# A nanobody against a DUF5063 domain-containing protein

The surface this nanobody covers is made of several helices and an adjoining loop, where charged side chains lie beside hydrophobic ones. It belongs to a DUF5063 domain-containing protein from Gammaproteobacteria. Nothing here is measured: all structures and effects on binding are a model's predictions.

Target sequence: MNIEASIKEFVDFILVESVDGDDLGLLLEHLDKLPIIVSSAKFTFDEKEYADTPSKDYKTIRSKIESRFPKIGYYNTVLEISEKLENTEISVGDAVDDLADIVGDLLDVLWYFKNTSEDDALWHLEQSYISHWGLHLRSIQLYLHDLWW

Starting nanobody: QVQLVESGGGLVQPGGSLRLSCAASGFDFDDYTMNWVRQPPGKGLEWVSDIHGFFRYTTYADSVEGRFTIIRDNDKKMVYLQMTSLKTEDTAVYYCARGDWFESAADNGGLLDYEGQGTQVTVSS

In silico complex, binder last:
Amino acid sequence: MNIEASIKEFVDFILVESVDGDDLGLLLEHLDKLPIIVSSAKFTFDEKEYADTPSKDYKTIRSKIESRFPKIGYYNTVLEISEKLENTEISVGDAVDDLADIVGDLLDVLWYFKNTSEDDALWHLEQSYISHWGLHLRSIQLYLHDLWW
Amino acid sequence: QVQLVESGGGLVQPGGSLRLSCAASGFDFDDYTMNWVRQPPGKGLEWVSDIHGFFRYTTYADSVEGRFTIIRDNDKKMVYLQMTSLKTEDTAVYYCARGDWFESAADNGGLLDYEGQGTQVTVSS
Repeated sequence: MNIEASIKEFVDFILVESVDGDDLGLLLEHLDKLPIIVSSAKFTFDEKEYADTPSKDYKTIRSKIESRFPKIGYYNTVLEISEKLENTEISVGDAVDDLADIVGDLLDVLWYFKNTSEDDALWHLEQSYISHWGLHLRSIQLYLHDLWW
Repeated sequence: QVQLVESGGGLVQPGGSLRLSCAASGFDFDDYTMNWVRQPPGKGLEWVSDIHGFFRYTTYADSVEGRFTIIRDNDKKMVYLQMTSLKTEDTAVYYCARGDWFESAADNGGLLDYEGQGTQVTVSS
């Protein structure tokens, strides 16, 4: 598996490629591949210090996603997953933000592949999945699954 | 169809300033890295600068770094090149060019589209 190419293919699908944005099944199919891509990453931690990634134009990214996937929106969810069943806090998910956060972190990973090392990029892919976009992924996957059924 | 229309060139003395403009149409402007390239008299094309579509990220040829600033306005579909401290060796026809959605033209993997007439910059005393 070429991990860099697979990530670039996903980002291209969300932001650039001509797609049927009404086909939520296709969107879900692309999202479902991401955990497999992450699980295939093998690396040795690169201890070298590198410059931070450039900031991203979130406004442009979000606006692009809104226009391309007009059938996704807000959904109800919980603020935190826990074993405390009696203290549930309701929250609002934002599927456009979920995609923007996933794509934003994956853009950073592509930047690392170009500007640091393969091992550093793969480390960032795994760490950002664990700490940030992985939750967004699981939230939007559940939302889309419910919409599809 | 891609259309890129350059303007803002002129005659300027060494040490002077100019701002070039590029109006873009016929494509999803926000997606693409945008570039300035130039052609000095009797020479081939030289890459000058680029600005990324999704990152707030710019790169410059060594010969212009610190003197030139590339700017984009996605709402107006415009790219600008602010040139200061101009030198006689900056004399060229300047073109704006569409790059890849991700790859910089400074990297070996991107194609550049330039369709405009260019704008002449002449730096002479």

Numbering is sequential along each chain, not by an antibody scheme. Residues are the binder's unless marked as the target's. Each round modifies the running best and is compared with it.

## The CDR3 and CDR2 aromatics

Round 1. What does F102L, a smaller hydrophobic side chain in CDR3, do?

Result: It is computed to be unfavorable. Neither the start nor the variant is placed reliably on the target, so contacts cannot say why.

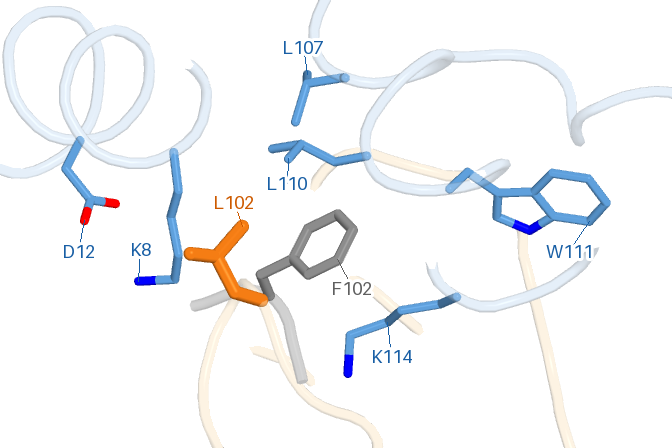
F102L near target K8, L110 and K114, with the old side chain gray, the new one orange and target residues blue. The close-ups each come from a single predicted structure, whose polar contacts are dashed; a bond that most other predictions lack is treated as absent in the text.

Round 2. How does F55E in CDR2 fare with W101Y in CDR3?

Result: The pair is computed to be unfavorable, and the start remains the running best. Both replacements remove aromatic surface, but with docking still uncertain, no contact explains the outcome.

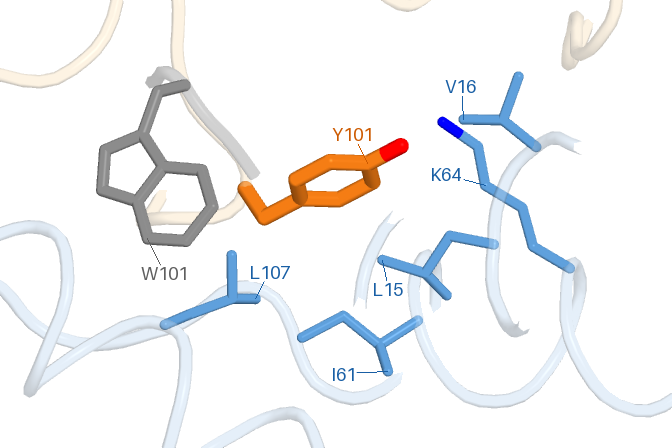
W101Y near target L15, V16 and L107, with the old binder laid onto the new pose.

Round 3. What follows from D31S in CDR1 together with F102Y?

Result: This combination is computed to be strongly favorable and becomes the running best. The binder now has a well-defined pose, in which S31 hydrogen-bonds to target K64. Y102 lies against target K8, L110 and K114 and hydrogen-bonds to target E4 and the L110 backbone. Both new hydroxyls may help, but this round cannot divide the credit.

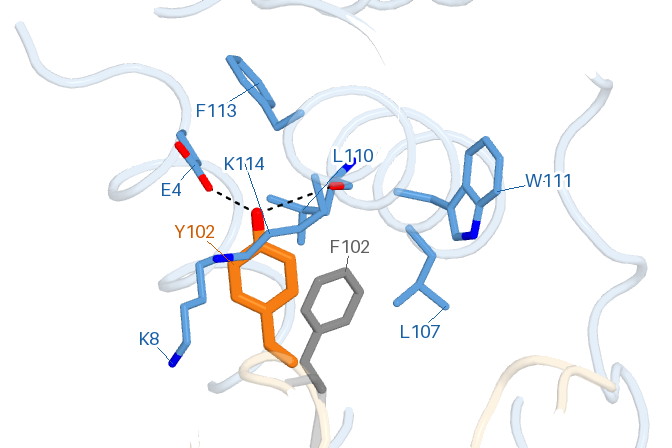
F102Y among target E4, K8, L110 and K114.

## The target loop and neighboring helices

Round 4. Does R56T, removing a positive charge from CDR2, matter?

Result: The computed effect is neutral, so R56 stays. Threonine gives up the salt bridge to target D57, keeps the backbone pairing with target S55, and hydrogen-bonds to that residue's backbone instead of target K56's. Elsewhere, D75 gains a salt bridge to target K59, while F54 and W101 lose contact with target K64 and V16, respectively. Gains and losses may cancel.

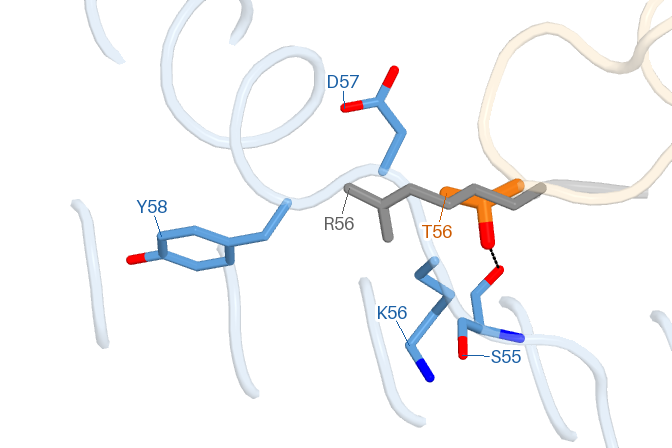
R56T beside target S55, K56 and D57.

Round 5. What about D30T in CDR1?

Result: The replacement is computed to be favorable and is carried forward. Aspartate only grazes target T60, whereas threonine rests against it and hydrogen-bonds to target K64. S31 also gains contact with target V16, and Y102 packs against target E4. Threonine's pairing of methyl and hydroxyl plausibly suits this helix face.

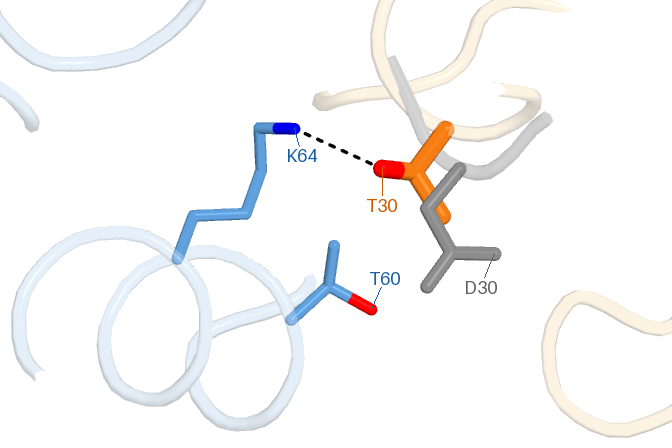
D30T beside target T60 and K64.

Round 6. How do Y57P and Y102F perform together?

Result: They are computed to be unfavorable and are dropped. Proline preserves the contact with target P54. F102 still meets target L110 and K114, but loses tyrosine's hydrogen bonds and its contacts with target E4 and K8. Packing also shifts around S31, F54 and W101. The missing hydroxyl at 102 is a plausible cause, though proline may contribute.

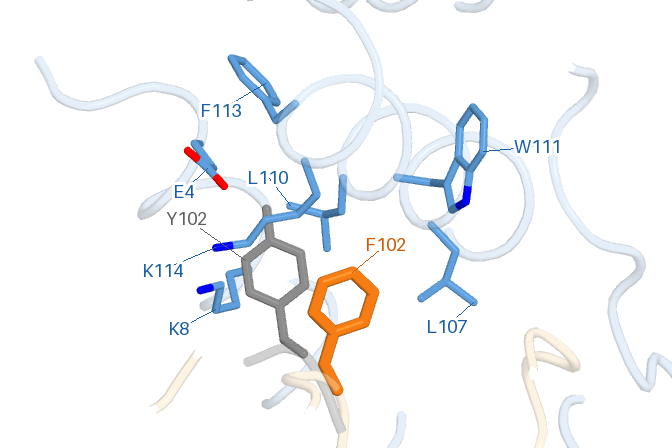
Y102F among target E4, K8, L110 and K114.

Round 7. What happens with G53P in CDR2?

Result: Computed to be strongly favorable, it joins the running best. The contacts do not explain this: glycine brushes target D57, proline brushes target D57 and T60, and F54 loses contact with target V16. Proline restricts the backbone, so it may hold CDR2 in a suitable shape.

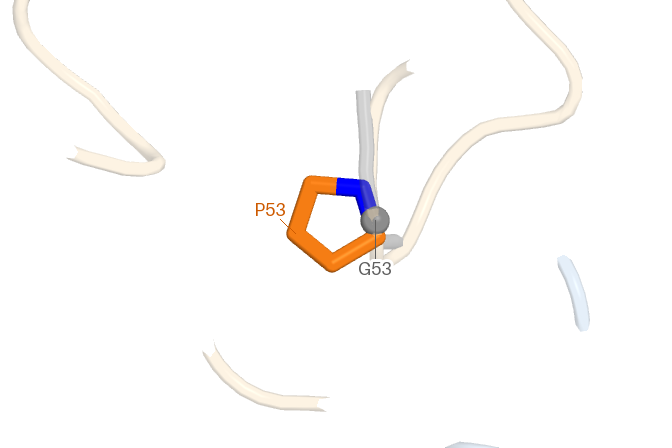
G53P, with no target residue close enough to be drawn.

Round 8. What comes of F54S with Y57I, removing two CDR2 rings?

Result: The outcome is computed to be strongly unfavorable. In the running best, F54 nestles against target L15, K64 and L107, and Y57 against target P54 and W111. The variant cannot be placed reliably. Lost aromatic packing is a likely reason, although neither replacement is isolated.

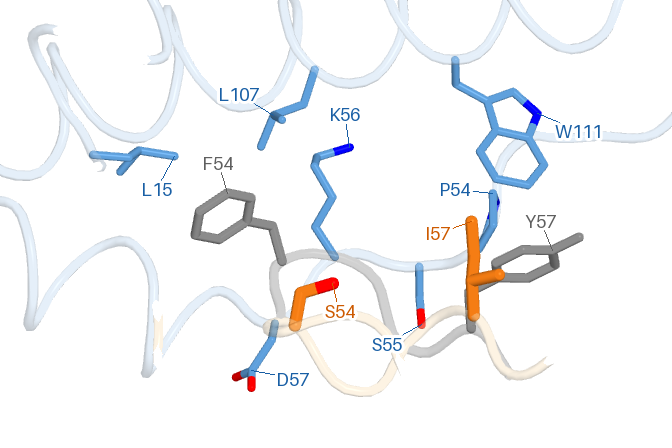
F54S and Y57I laid onto the earlier design's pose, near target L15, P54, L107 and W111.

## Charged target residues facing CDR3 and CDR2

Round 9. How does Y102L compare with the running best?

Result: Leucine is computed to be unfavorable, so tyrosine stays. It still touches target K8 and K114, but loses packing with target E4 and L110 and the hydrogen bond to that glutamate. The site appears to reward tyrosine's reach and polar tip.

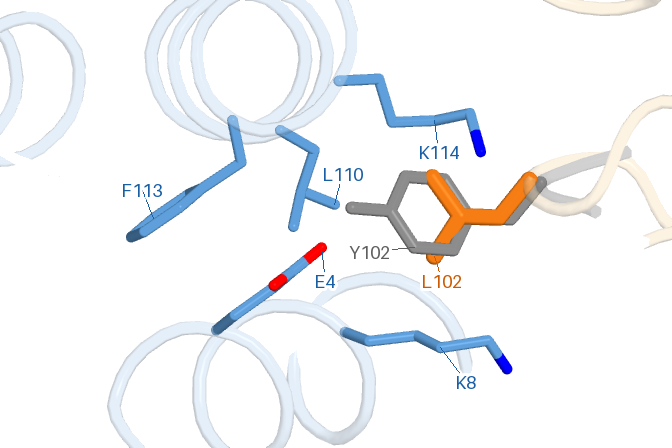
Y102L among target E4, K8, L110 and K114.

Round 10. What if R56D accompanies Y102L?

Result: Together they are computed to be strongly unfavorable. L102 shows the same losses as before. D56 keeps the backbone pairing with target S55 but loses arginine's contacts with target K56 and D57. The setback exceeds that of Y102L alone, suggesting an added cost from aspartate, perhaps repulsion by target D57.

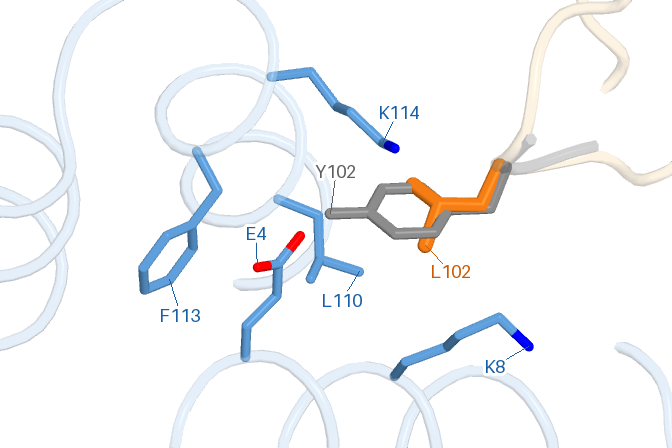
Y102L in the paired variant, near target E4, K8, L110 and K114.

Round 11. What is the effect of E103Y in CDR3?

Result: It is computed to be strongly unfavorable. E103 forms a salt bridge with target K114, which neutral tyrosine cannot reproduce, and the variant has no dependable pose. That charge pair may help anchor CDR3.

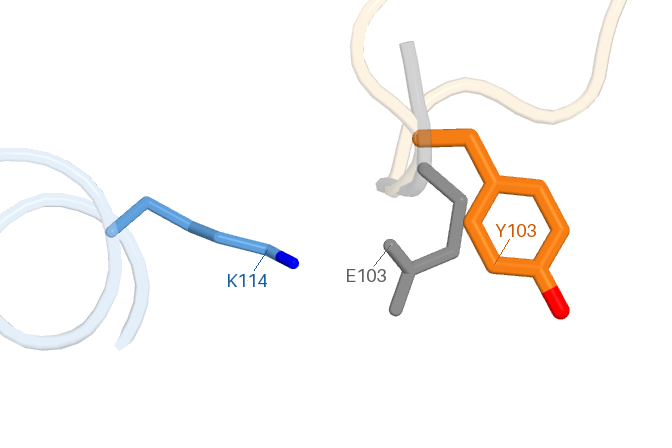
E103Y laid onto the earlier design's pose, beside target K114.

Round 12. Does R56K, exchanging one positive side chain for another, change anything?

Result: Essentially no change is computed, and R56 is retained. Lysine lies along target S55, K56 and D57 and keeps the backbone pairing, without arginine's salt bridge or its hydrogen bond to target K56. As with threonine, the salt bridge seems dispensable.

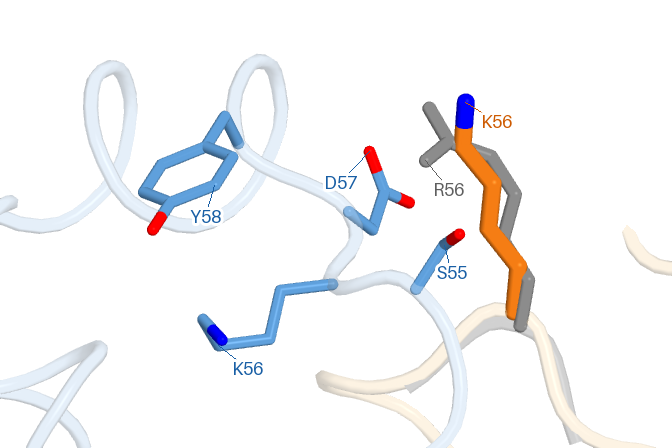
Binder R56K beside target S55, K56 and D57.

## The patch around target L15, K64 and L107

Round 13. How does F54E fare?

Result: Glutamate here is computed to be strongly unfavorable, and the binder's placement becomes uncertain. The phenylalanine ring sits against target L15, K64 and L107. Despite the nearby lysine, this patch probably suits a hydrocarbon better than a carboxylate.

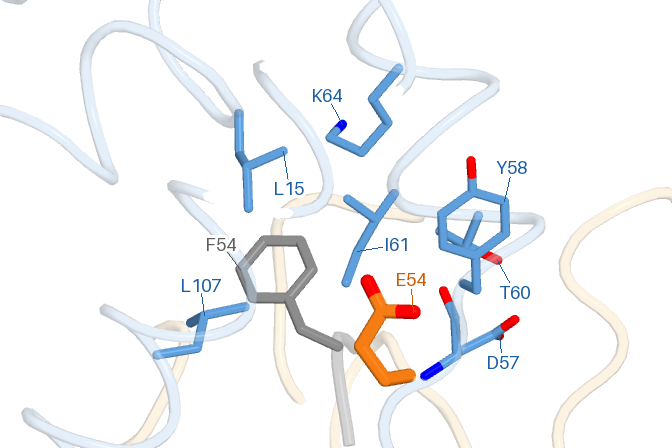
F54E laid onto the earlier design's pose, near target L15, K64 and L107.

Round 14. What do S31D and P53G, both starting residues, do together?

Result: The pair is computed to be strongly unfavorable. D31 keeps contact with target V16 and trades serine's hydrogen bond to target K64 for a salt bridge, while G53 no longer brushes target T60. T30 loses its hydrogen bond to target K64, and F54 its packing with target K64 and L107. Given round 7, a looser CDR2 could account for much of this; aspartate's share is unclear.

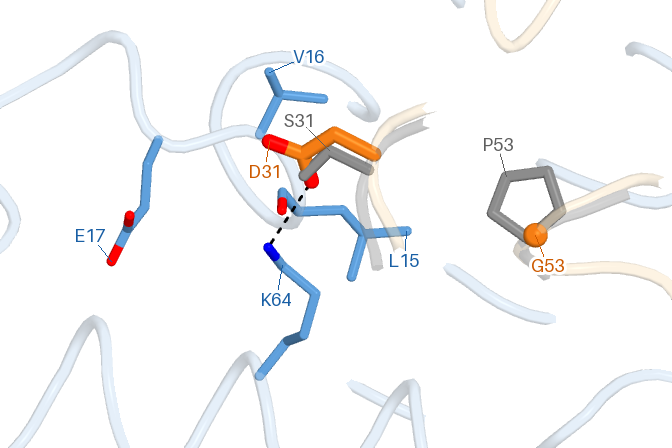
S31D and P53G, with target L15, V16, E17 and K64.

Round 15. What about F54L, which keeps the position hydrophobic?

Result: It is computed to be unfavorable, so F54 stays. Leucine retains the backbone hydrogen bond with target D57 and packing with target L107, but no longer reaches target L15 or K64. The penalty is milder than glutamate's, suggesting that both hydrophobicity and size matter.

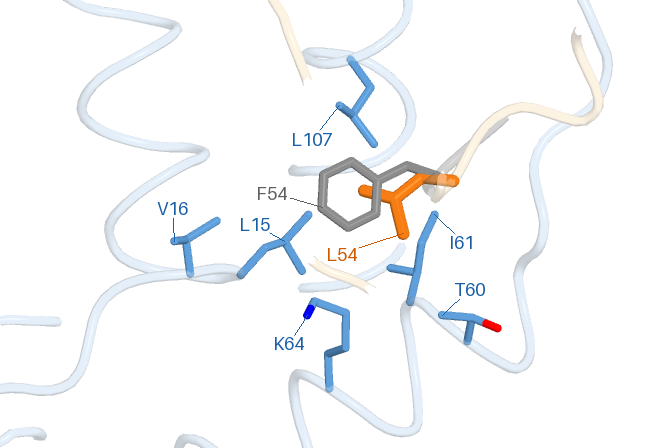
F54L near target L15, K64 and L107.

## The whole interface

The overall best is the round 7 design, carrying D30T, D31S, G53P and F102Y. It is computed to be far more favorable than the start.

Final nanobody: QVQLVESGGGLVQPGGSLRLSCAASGFDFTSYTMNWVRQPPGKGLEWVSDIHPFFRYTTYADSVEGRFTIIRDNDKKMVYLQMTSLKTEDTAVYYCARGDWYESAADNGGLLDYEGQGTQVTVSS

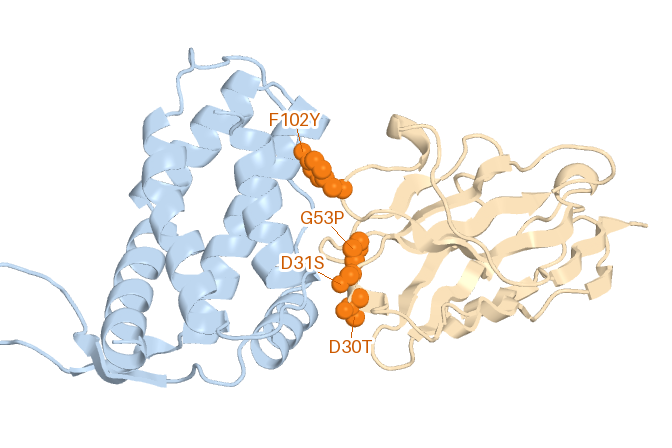
The final complex, with the target pale blue, the binder pale orange and side chains that differ from the start as orange spheres.

The predictions favor aromatic packing bordered by polar contacts. They prefer phenylalanine at 54 against target L15 and L107, and tyrosine at 102 to reach target E4. F55, Y57 and W101 add further packing, though none is varied alone. Small hydroxyl side chains at 30 and 31 suit target K64, with clearer evidence for 30. Proline is favored at 53, and glutamate at 103 opposite target K114.

Position 56 tolerates arginine, lysine or threonine. The predictions argue against an acid there, glycine at 53, smaller or charged side chains at 54, leucine at 102, and trading the charge at 103 for tyrosine.